A binder for this site on a PaaI family thioesterase from Pseudomonadota has two kinds of chemistry to satisfy. An exposed strand edge offers backbone hydrogen bonds, while the helix beside it presents hydrophobic side chains mixed with polar ones.

Target sequence: AAILLDSVMGLAVQTTLPAGTGYTTLEFKISFIRGMSQDTGVVRTEGKVINAGRRVATAEASITDASGKLLAHATTTCLVFELP

Starting 64-residue minibinder: PSIEEKLRIAIKVFNRISKNFRIEGFKYRKRDRSVTLYAFKLSGGEDEDGALAAAAMLAAFRAL

Predicted complex (target, then binder):
Amino acid sequence: AAILLDSVMGLAVQTTLPAGTGYTTLEFKISFIRGMSQDTGVVRTEGKVINAGRRVATAEASITDASGKLLAHATTTCLVFELP
Amino acid sequence: PSIEEKLRIAIKVFNRISKNFRIEGFKYRKRDRSVTLYAFKLSGGEDEDGALAAAAMLAAFRAL
């Protein structure tokens, strides 16, 4: 679950960044609400940028199952920098 | 390449490596600054492969 949340938040942040910039995670918090298994089926992982400043970006993400039940939620704070 | 095309390529990288999850679809909403991934858990994967797959996906996206 954590892998999907981290991935989608990272992708969302990256879509807001110019070429030649990257980010690193300063912190993130994950709330595990329900487990998932092979029987959970297709899950929807949505990541959204909350704020995209020059040096700091914040994002949140959630995972829901097909019925809309919340499985996990996360927030992150990322440092934005130019790549060498 | 467009953001959607970059996502498509990055997802293929993830799916080649991950034995824990398979991403079957995505949505990108520019106005909302959001990315959605539709995935399901695989029966025989190891959790450690997921971290490698995620890192590779993000690196592939960043390189495009």

The binder's second strand pairs with the target's V43, T45, G47 and V49, and its two helices lie against the target helix bearing L11, Q14 and T15. Nothing here is measured: the structures are computed, and each change in binding is a model's estimate of interface quality. Every candidate is compared with the parent sequence, the best design so far. Edits always refer to binder residues.

## Candidate 1

Y28F removes the hydroxyl from a first-strand tyrosine that rests on the target's T15. Predicted binding is essentially unchanged, and the parent sequence stays. Phenylalanine keeps the contact, suggesting that the ring suffices. A salt bridge also appears between binder R29 and target E46, without evident benefit.

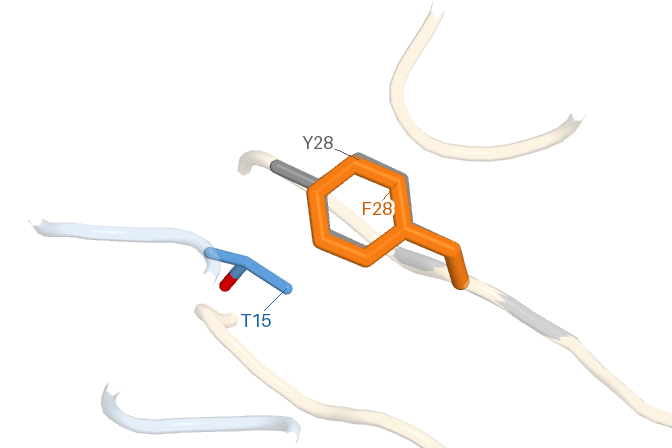
Y28F beside target T15, with the old side chain gray, the new one orange and target residues blue. Throughout, dashed lines are the polar contacts of just the one model drawn; the text goes by what most predictions agree on, which may be fewer bonds.

## Candidate 2

S34T, A39V and S43T each add a little bulk. In the pairing strand, S34 touches target K48, and A39 meets target L4 while bonding to the backbone of V43; the loop residue S43 lies against target Q38. The candidate ranks about level and is not kept. T34 shifts to target E46, T43 only grazes Q38, and V39 preserves alanine's contacts, so a small branched residue seems to fit there.

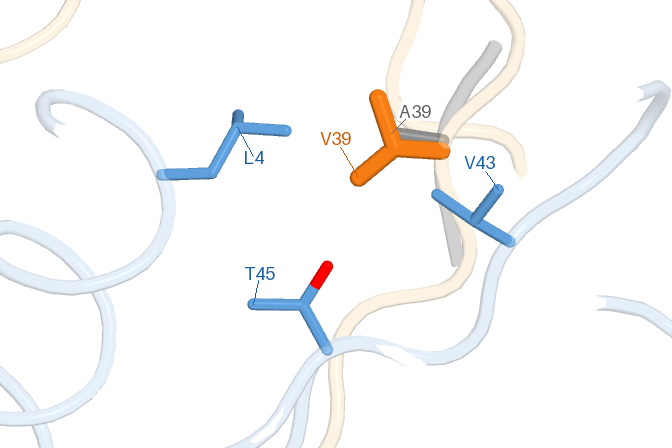
A39V with target L4, V43 and T45.

## Candidate 3

A51P replaces a second-helix alanine that only brushes the target's I3. Predicted binding is improved, and the edit enters the parent sequence. Proline makes no lasting target contact, but binder A54 now meets target I3 and S7, and binder L58 gains a backbone hydrogen bond to target Q14. Proline's rigid ring may help indirectly, by seating the helix differently.

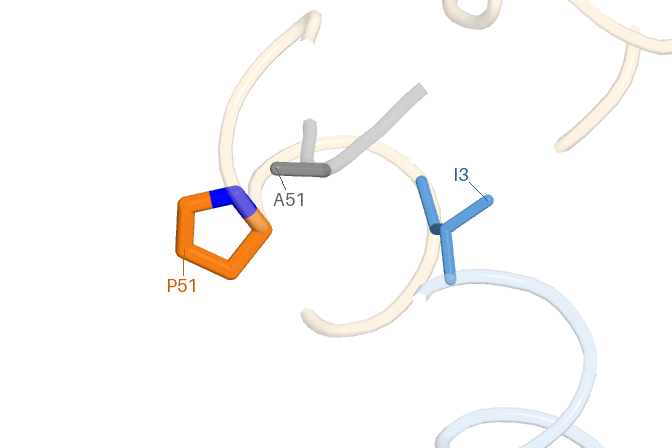
A51P near target I3.

## Candidate 4

G44D puts an acid on a loop glycine with no persistent target contact. The calculation shows no real preference, so the edit is left behind. D44 touches target Q38 and hydrogen bonds to its backbone, and binder L42 also bonds to Q38. Losses may offset these gains: binder S43 leaves Q38, and binder L58 and R62 lose backbone hydrogen bonds to target Q14.

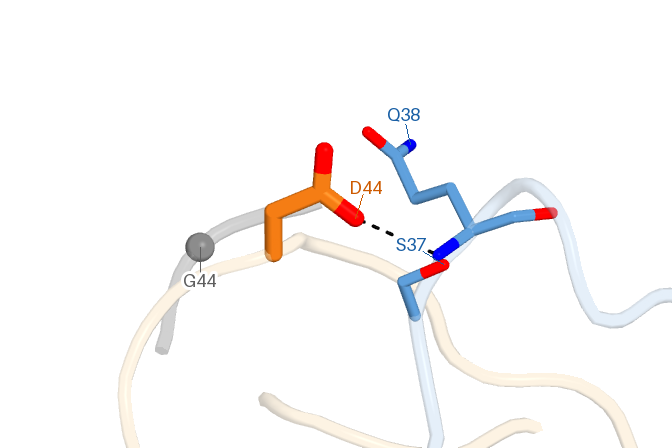
G44D with target S37 and Q38, the old binder laid onto the new pose.

## Candidate 5

V35I enlarges a pairing-strand valine that sits against target V8, L11 and A12 and bonds to the backbone of G47. Computed binding holds steady, and valine stays. Isoleucine makes the same contacts, so this hydrophobic patch apparently accepts an extra carbon without rewarding it.

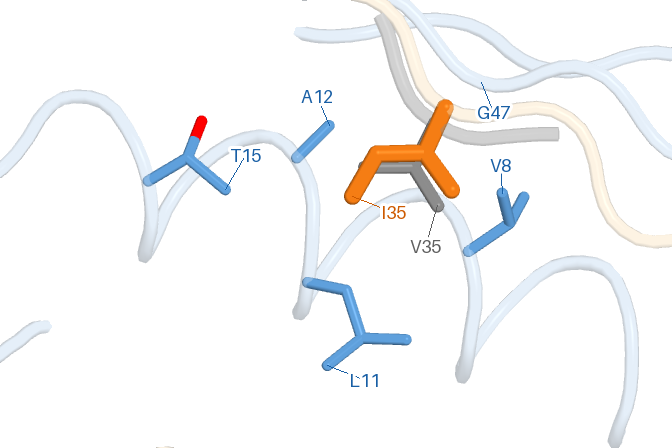
V35I among target V8, L11, A12, T15 and G47.

## Candidate 6

S43E, G44D and A54H come together. In the loop, S43 touches target Q38 and G44 has no regular partner; in the second helix, A54 lies on target I3 and S7. This candidate ranks better, and all three edits are carried forward.

H54 reaches target D6 and hydrogen bonds to S7, polar partners that suit an imidazole ring. D44 meets target S37 and Q38 and bonds to the latter's backbone, while E43 hardly reaches Q38. Binder L42 gains a backbone bond to Q38, and binder L58 meets target Y23. G44D alone made no difference, so the gain probably needs another of the edits, though none is isolated.

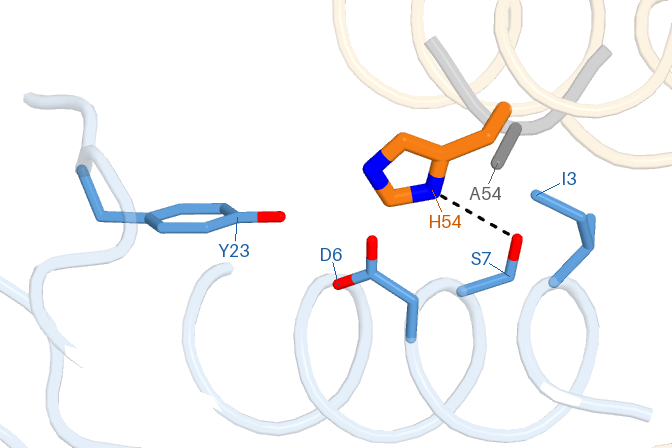
A54H with target I3, D6, S7 and Y23.

## Candidate 7

A39K places a long, charged side chain where alanine meets target L4 and pairs with V43. Computed binding goes down sharply, and the edit is dropped. Lysine keeps the backbone bond but trades L4 for target V42, while binder F21 and K41 lose target M36. The likely problem is a snug hydrophobic space that takes alanine or valine but not lysine's length and charge.

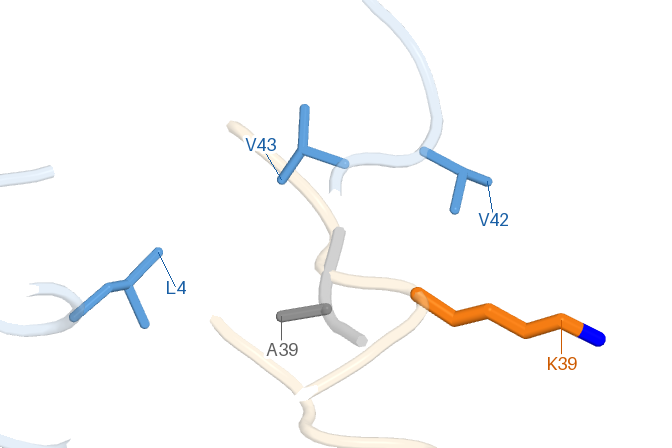
A39K with target L4, V42 and V43.

## Candidate 8

V35F, L42W and L58Y introduce aromatic rings. V35 occupies the target's V8, L11 and A12 patch, L42 bonds through its backbone to target Q38, and L58 in the second helix covers target G10, L11 and Y23. By the model, the result is much less likely to bind, and it is discarded.

F35 and Y58 keep their predecessors' partners, and Y58 adds a hydrogen bond to the backbone of G10. W42 loses the Q38 bond, and binder I3 loses target T15. Crowding is plausible, but the blame cannot be assigned to one ring.

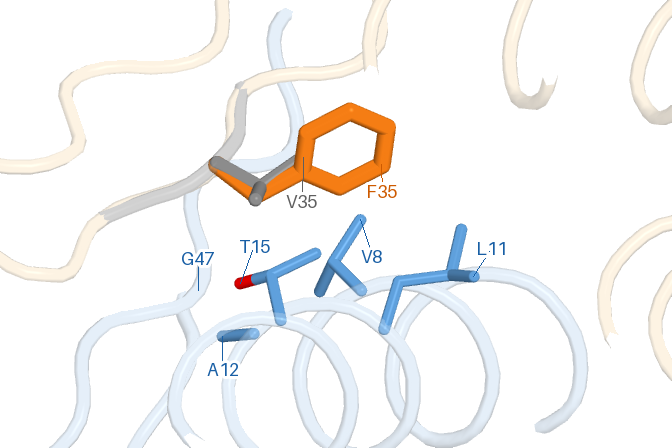
V35F among target V8, L11, A12, T15 and G47.

## Candidate 9

R62D reverses a charge near the end of the second helix. Arginine lies along target Q14, Y23 and L83, hydrogen bonding to Q14 and the backbone of Y23. Predicted binding is reduced, so R62 stays. Aspartate only skims target Q14 and T21, probably because it lacks both arginine's reach and its hydrogen bond donors.

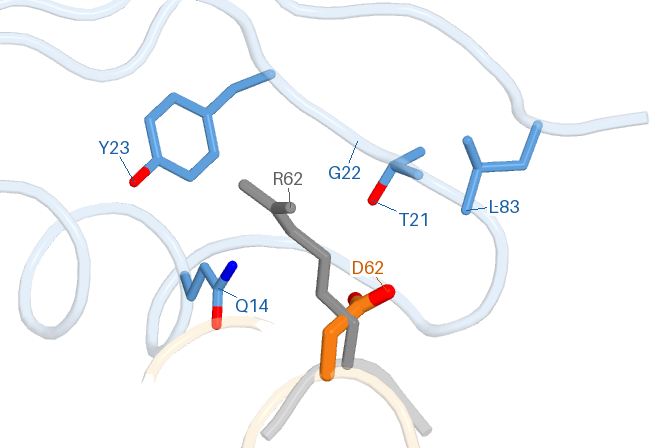
R62D with target Q14, T21, G22, Y23 and L83.

## Candidate 10

D32P alters the loop before the pairing strand, where aspartate lightly touches target K48. The ranking hardly moves, and the parent sequence is retained. Proline finds no stable partner. Binder R33 gains hydrogen bonds to target T15 while binder R62 loses target Y23, changes that may cancel.

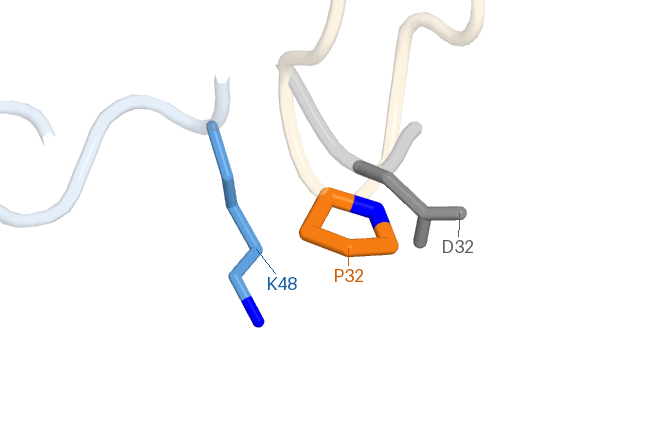
D32P near target K48.

## Candidate 11

R33F, L58M and R62V are tested together. R33 touches target T16, pairs with V49 and bonds to the backbone of I50. L58 covers target G10, L11 and Y23, and R62 spans target Q14, Y23 and L83. The calculation disfavors the set, and none is kept.

F33 preserves the pairing but loses the I50 bond, M58 adds a contact with Q14, and V62 touches only Q14. Losing the arginines' hydrogen bonds is a plausible cost, consistent with R62D, though the effects are not separated.

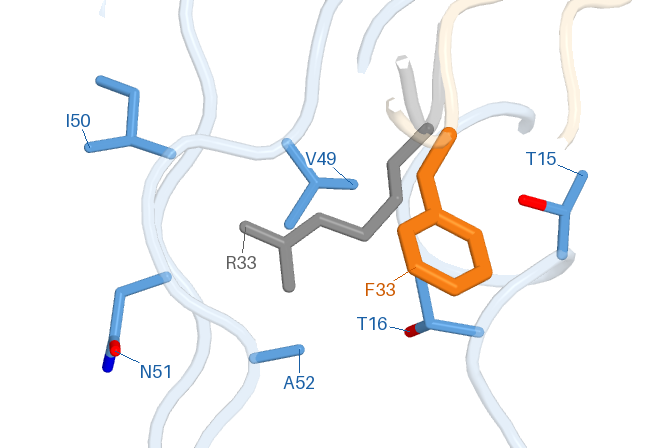
R33F with target T15, T16, V49 and I50.

## Candidate 12

I3F changes a first-helix residue resting on target T15. It comes with A39L and F40E in the pairing strand, where A39 meets target L4 and V43, and F40 covers target V42. The candidate ranks far worse and is set aside.

All three new residues keep the old partners, so the contacts explain little, although binder F14 loses target I3 and binder E24 loses V42. Leucine may overfill position 39, and glutamate is chemically a poor cover for valine, but neither is tested alone.

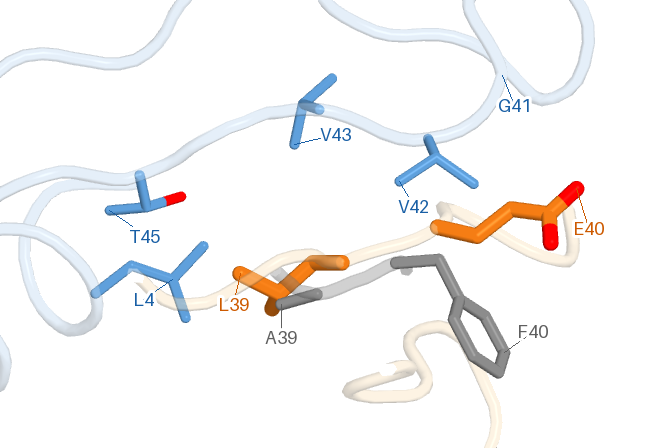
A39L and F40E with target L4, G41, V42, V43 and T45.

## Candidate 13

K41Q removes a positive charge at the end of the pairing strand, where lysine lies against target M36 and S37. Computed binding goes up, and Q41 joins the parent sequence. Glutamine has the same partners, while binder F21 and H54 gain target I3 as F14 and P51 lose it. A neutral amide may be easier to bury beside methionine, but the contacts do not settle the cause.

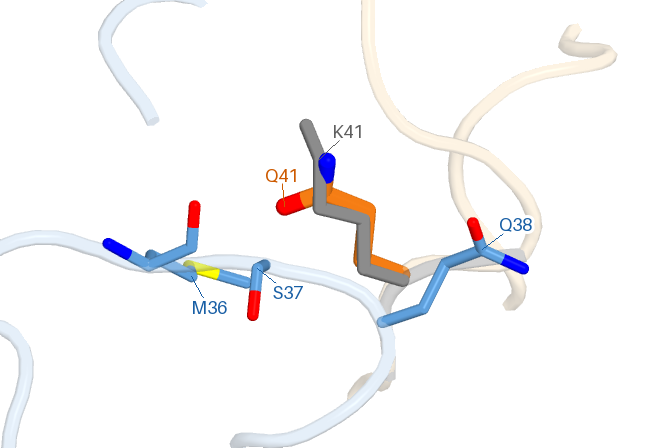
K41Q with target M36, S37 and Q38.

## Candidate 14

E24I and F40L change residues in neighboring strands that both touch target V42, and D32E lengthens the acid grazing target K48. Predicted binding is about the same, so the edits are not adopted. I24 and L40 both keep V42, and L40 adds target G41, suggesting that aliphatic cover is acceptable. E32 lands near the like-charged target E46, which could mask a gain.

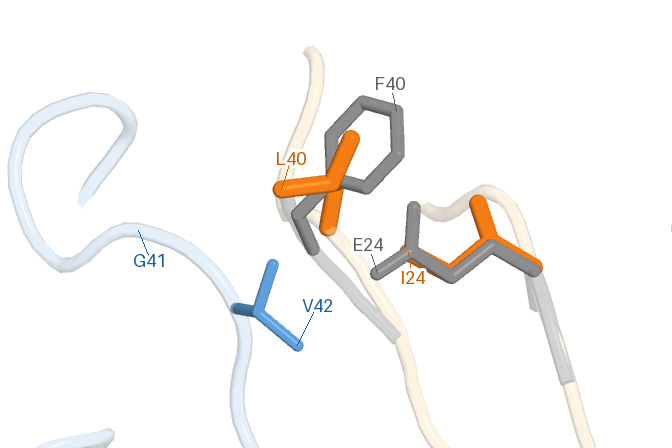
F40L and E24I with target G41 and V42.

## Candidate 15

Y38H, L42M and R62E replace a pairing-strand tyrosine lying on target R44, the leucine bonded to target Q38, and the arginine spanning target Q14, Y23 and L83. The model rates this candidate less likely to bind, and it is dropped. H38 keeps R44, but M42 loses the Q38 bond and E62 retains only L83. The result fits a preference for arginine at 62, though the other edits may contribute.

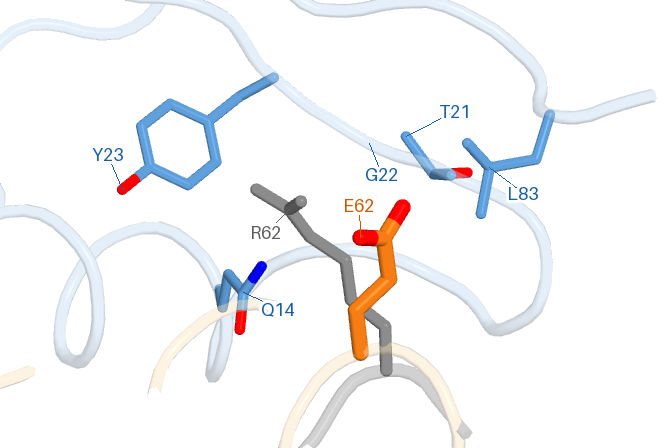
R62E with target Q14, T21, G22, Y23 and L83.

## Candidate 16

G45S adds a small side chain to a loop glycine that makes no sustained target contact. The calculation is indifferent, and glycine stays. Serine also stays clear of the target, which probably explains the lack of effect.

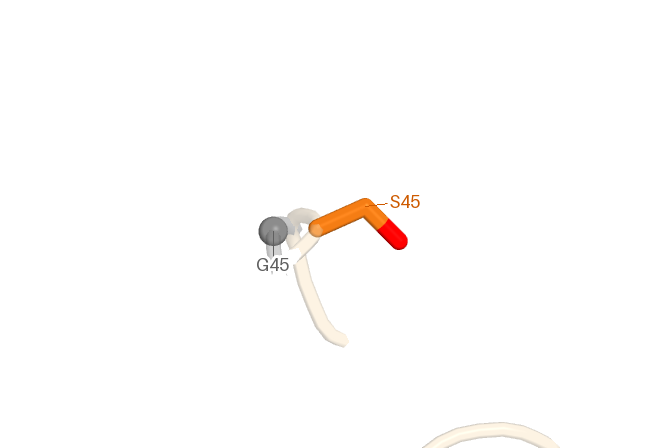
G45S, with no target residue close enough to draw.

## Candidate 17

E43D and D47Y change loop acids that skim target Q38 and I3, respectively. H54N replaces the histidine that touches target I3 and D6 and bonds to S7. Predicted binding is greatly reduced, and the parent sequence stands.

D43 still grazes Q38, and Y47 has no steady partner. N54 hydrogen bonds to both D6 and S7 but loses I3, while binder L58 loses target Q14. Histidine's ring may supply packing that hydrogen bonds cannot replace, though the loop edits could also be responsible.

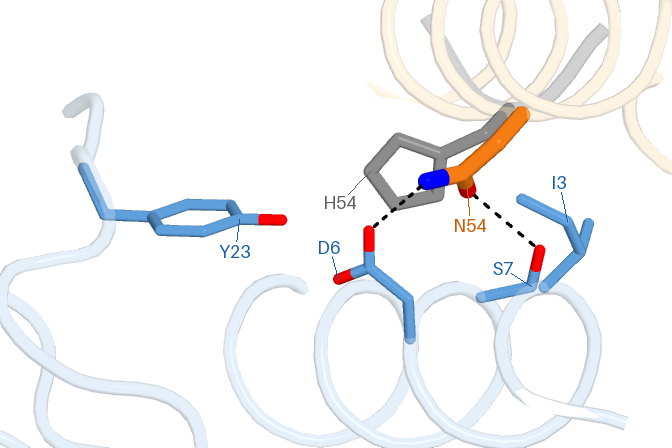
H54N with target I3, D6, S7 and Y23.

## What the predictions favor

The best design is candidate 13, carrying K41Q, S43E, G44D, A51P and A54H. It ranks far better than the start, with a confidently predicted interface.

Final sequence: PSIEEKLRIAIKVFNRISKNFRIEGFKYRKRDRSVTLYAFQLEDGEDEDGPLAHAAMLAAFRAL

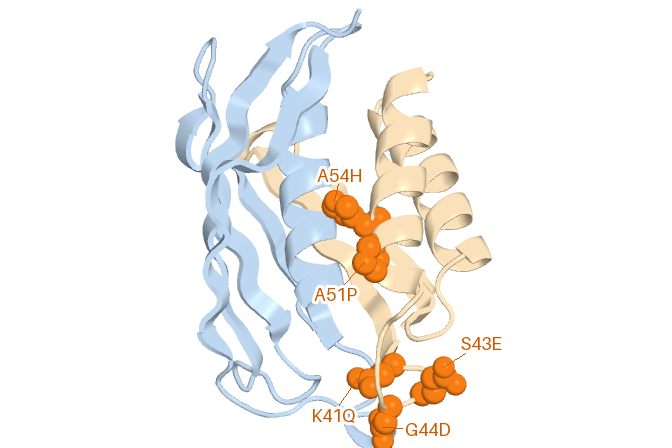
The final complex, with the target pale blue, the binder pale orange and side chains that differ from the start as orange spheres.

The modelled interface rests on binder positions 33, 35, 37 and 39 pairing with the target's strand edge. The predictions favor modest hydrophobic side chains facing the target helix: valine or isoleucine at 35, and alanine or valine at 39. Binder L7, L37, M57 and L58 cover target L11, and position 28 accepts either tyrosine or phenylalanine against target T15.

Around this core, the calculation prefers arginine at 62 to reach target Q14, Y23 and L83, glutamine over lysine at 41, and proline over alanine at 51. Histidine at 54, beside target D6 and S7, and aspartate at 44, beside target Q38, are favored as part of a group with E43.

The clearest things to avoid are lysine at 39 and aspartate at 62. Combined edits also caution against leucine at 39 with an acid at 40, added aromatic bulk at 35, 42 and 58, and other replacements of R62. An extra hydrogen bond does not by itself guarantee better predicted binding.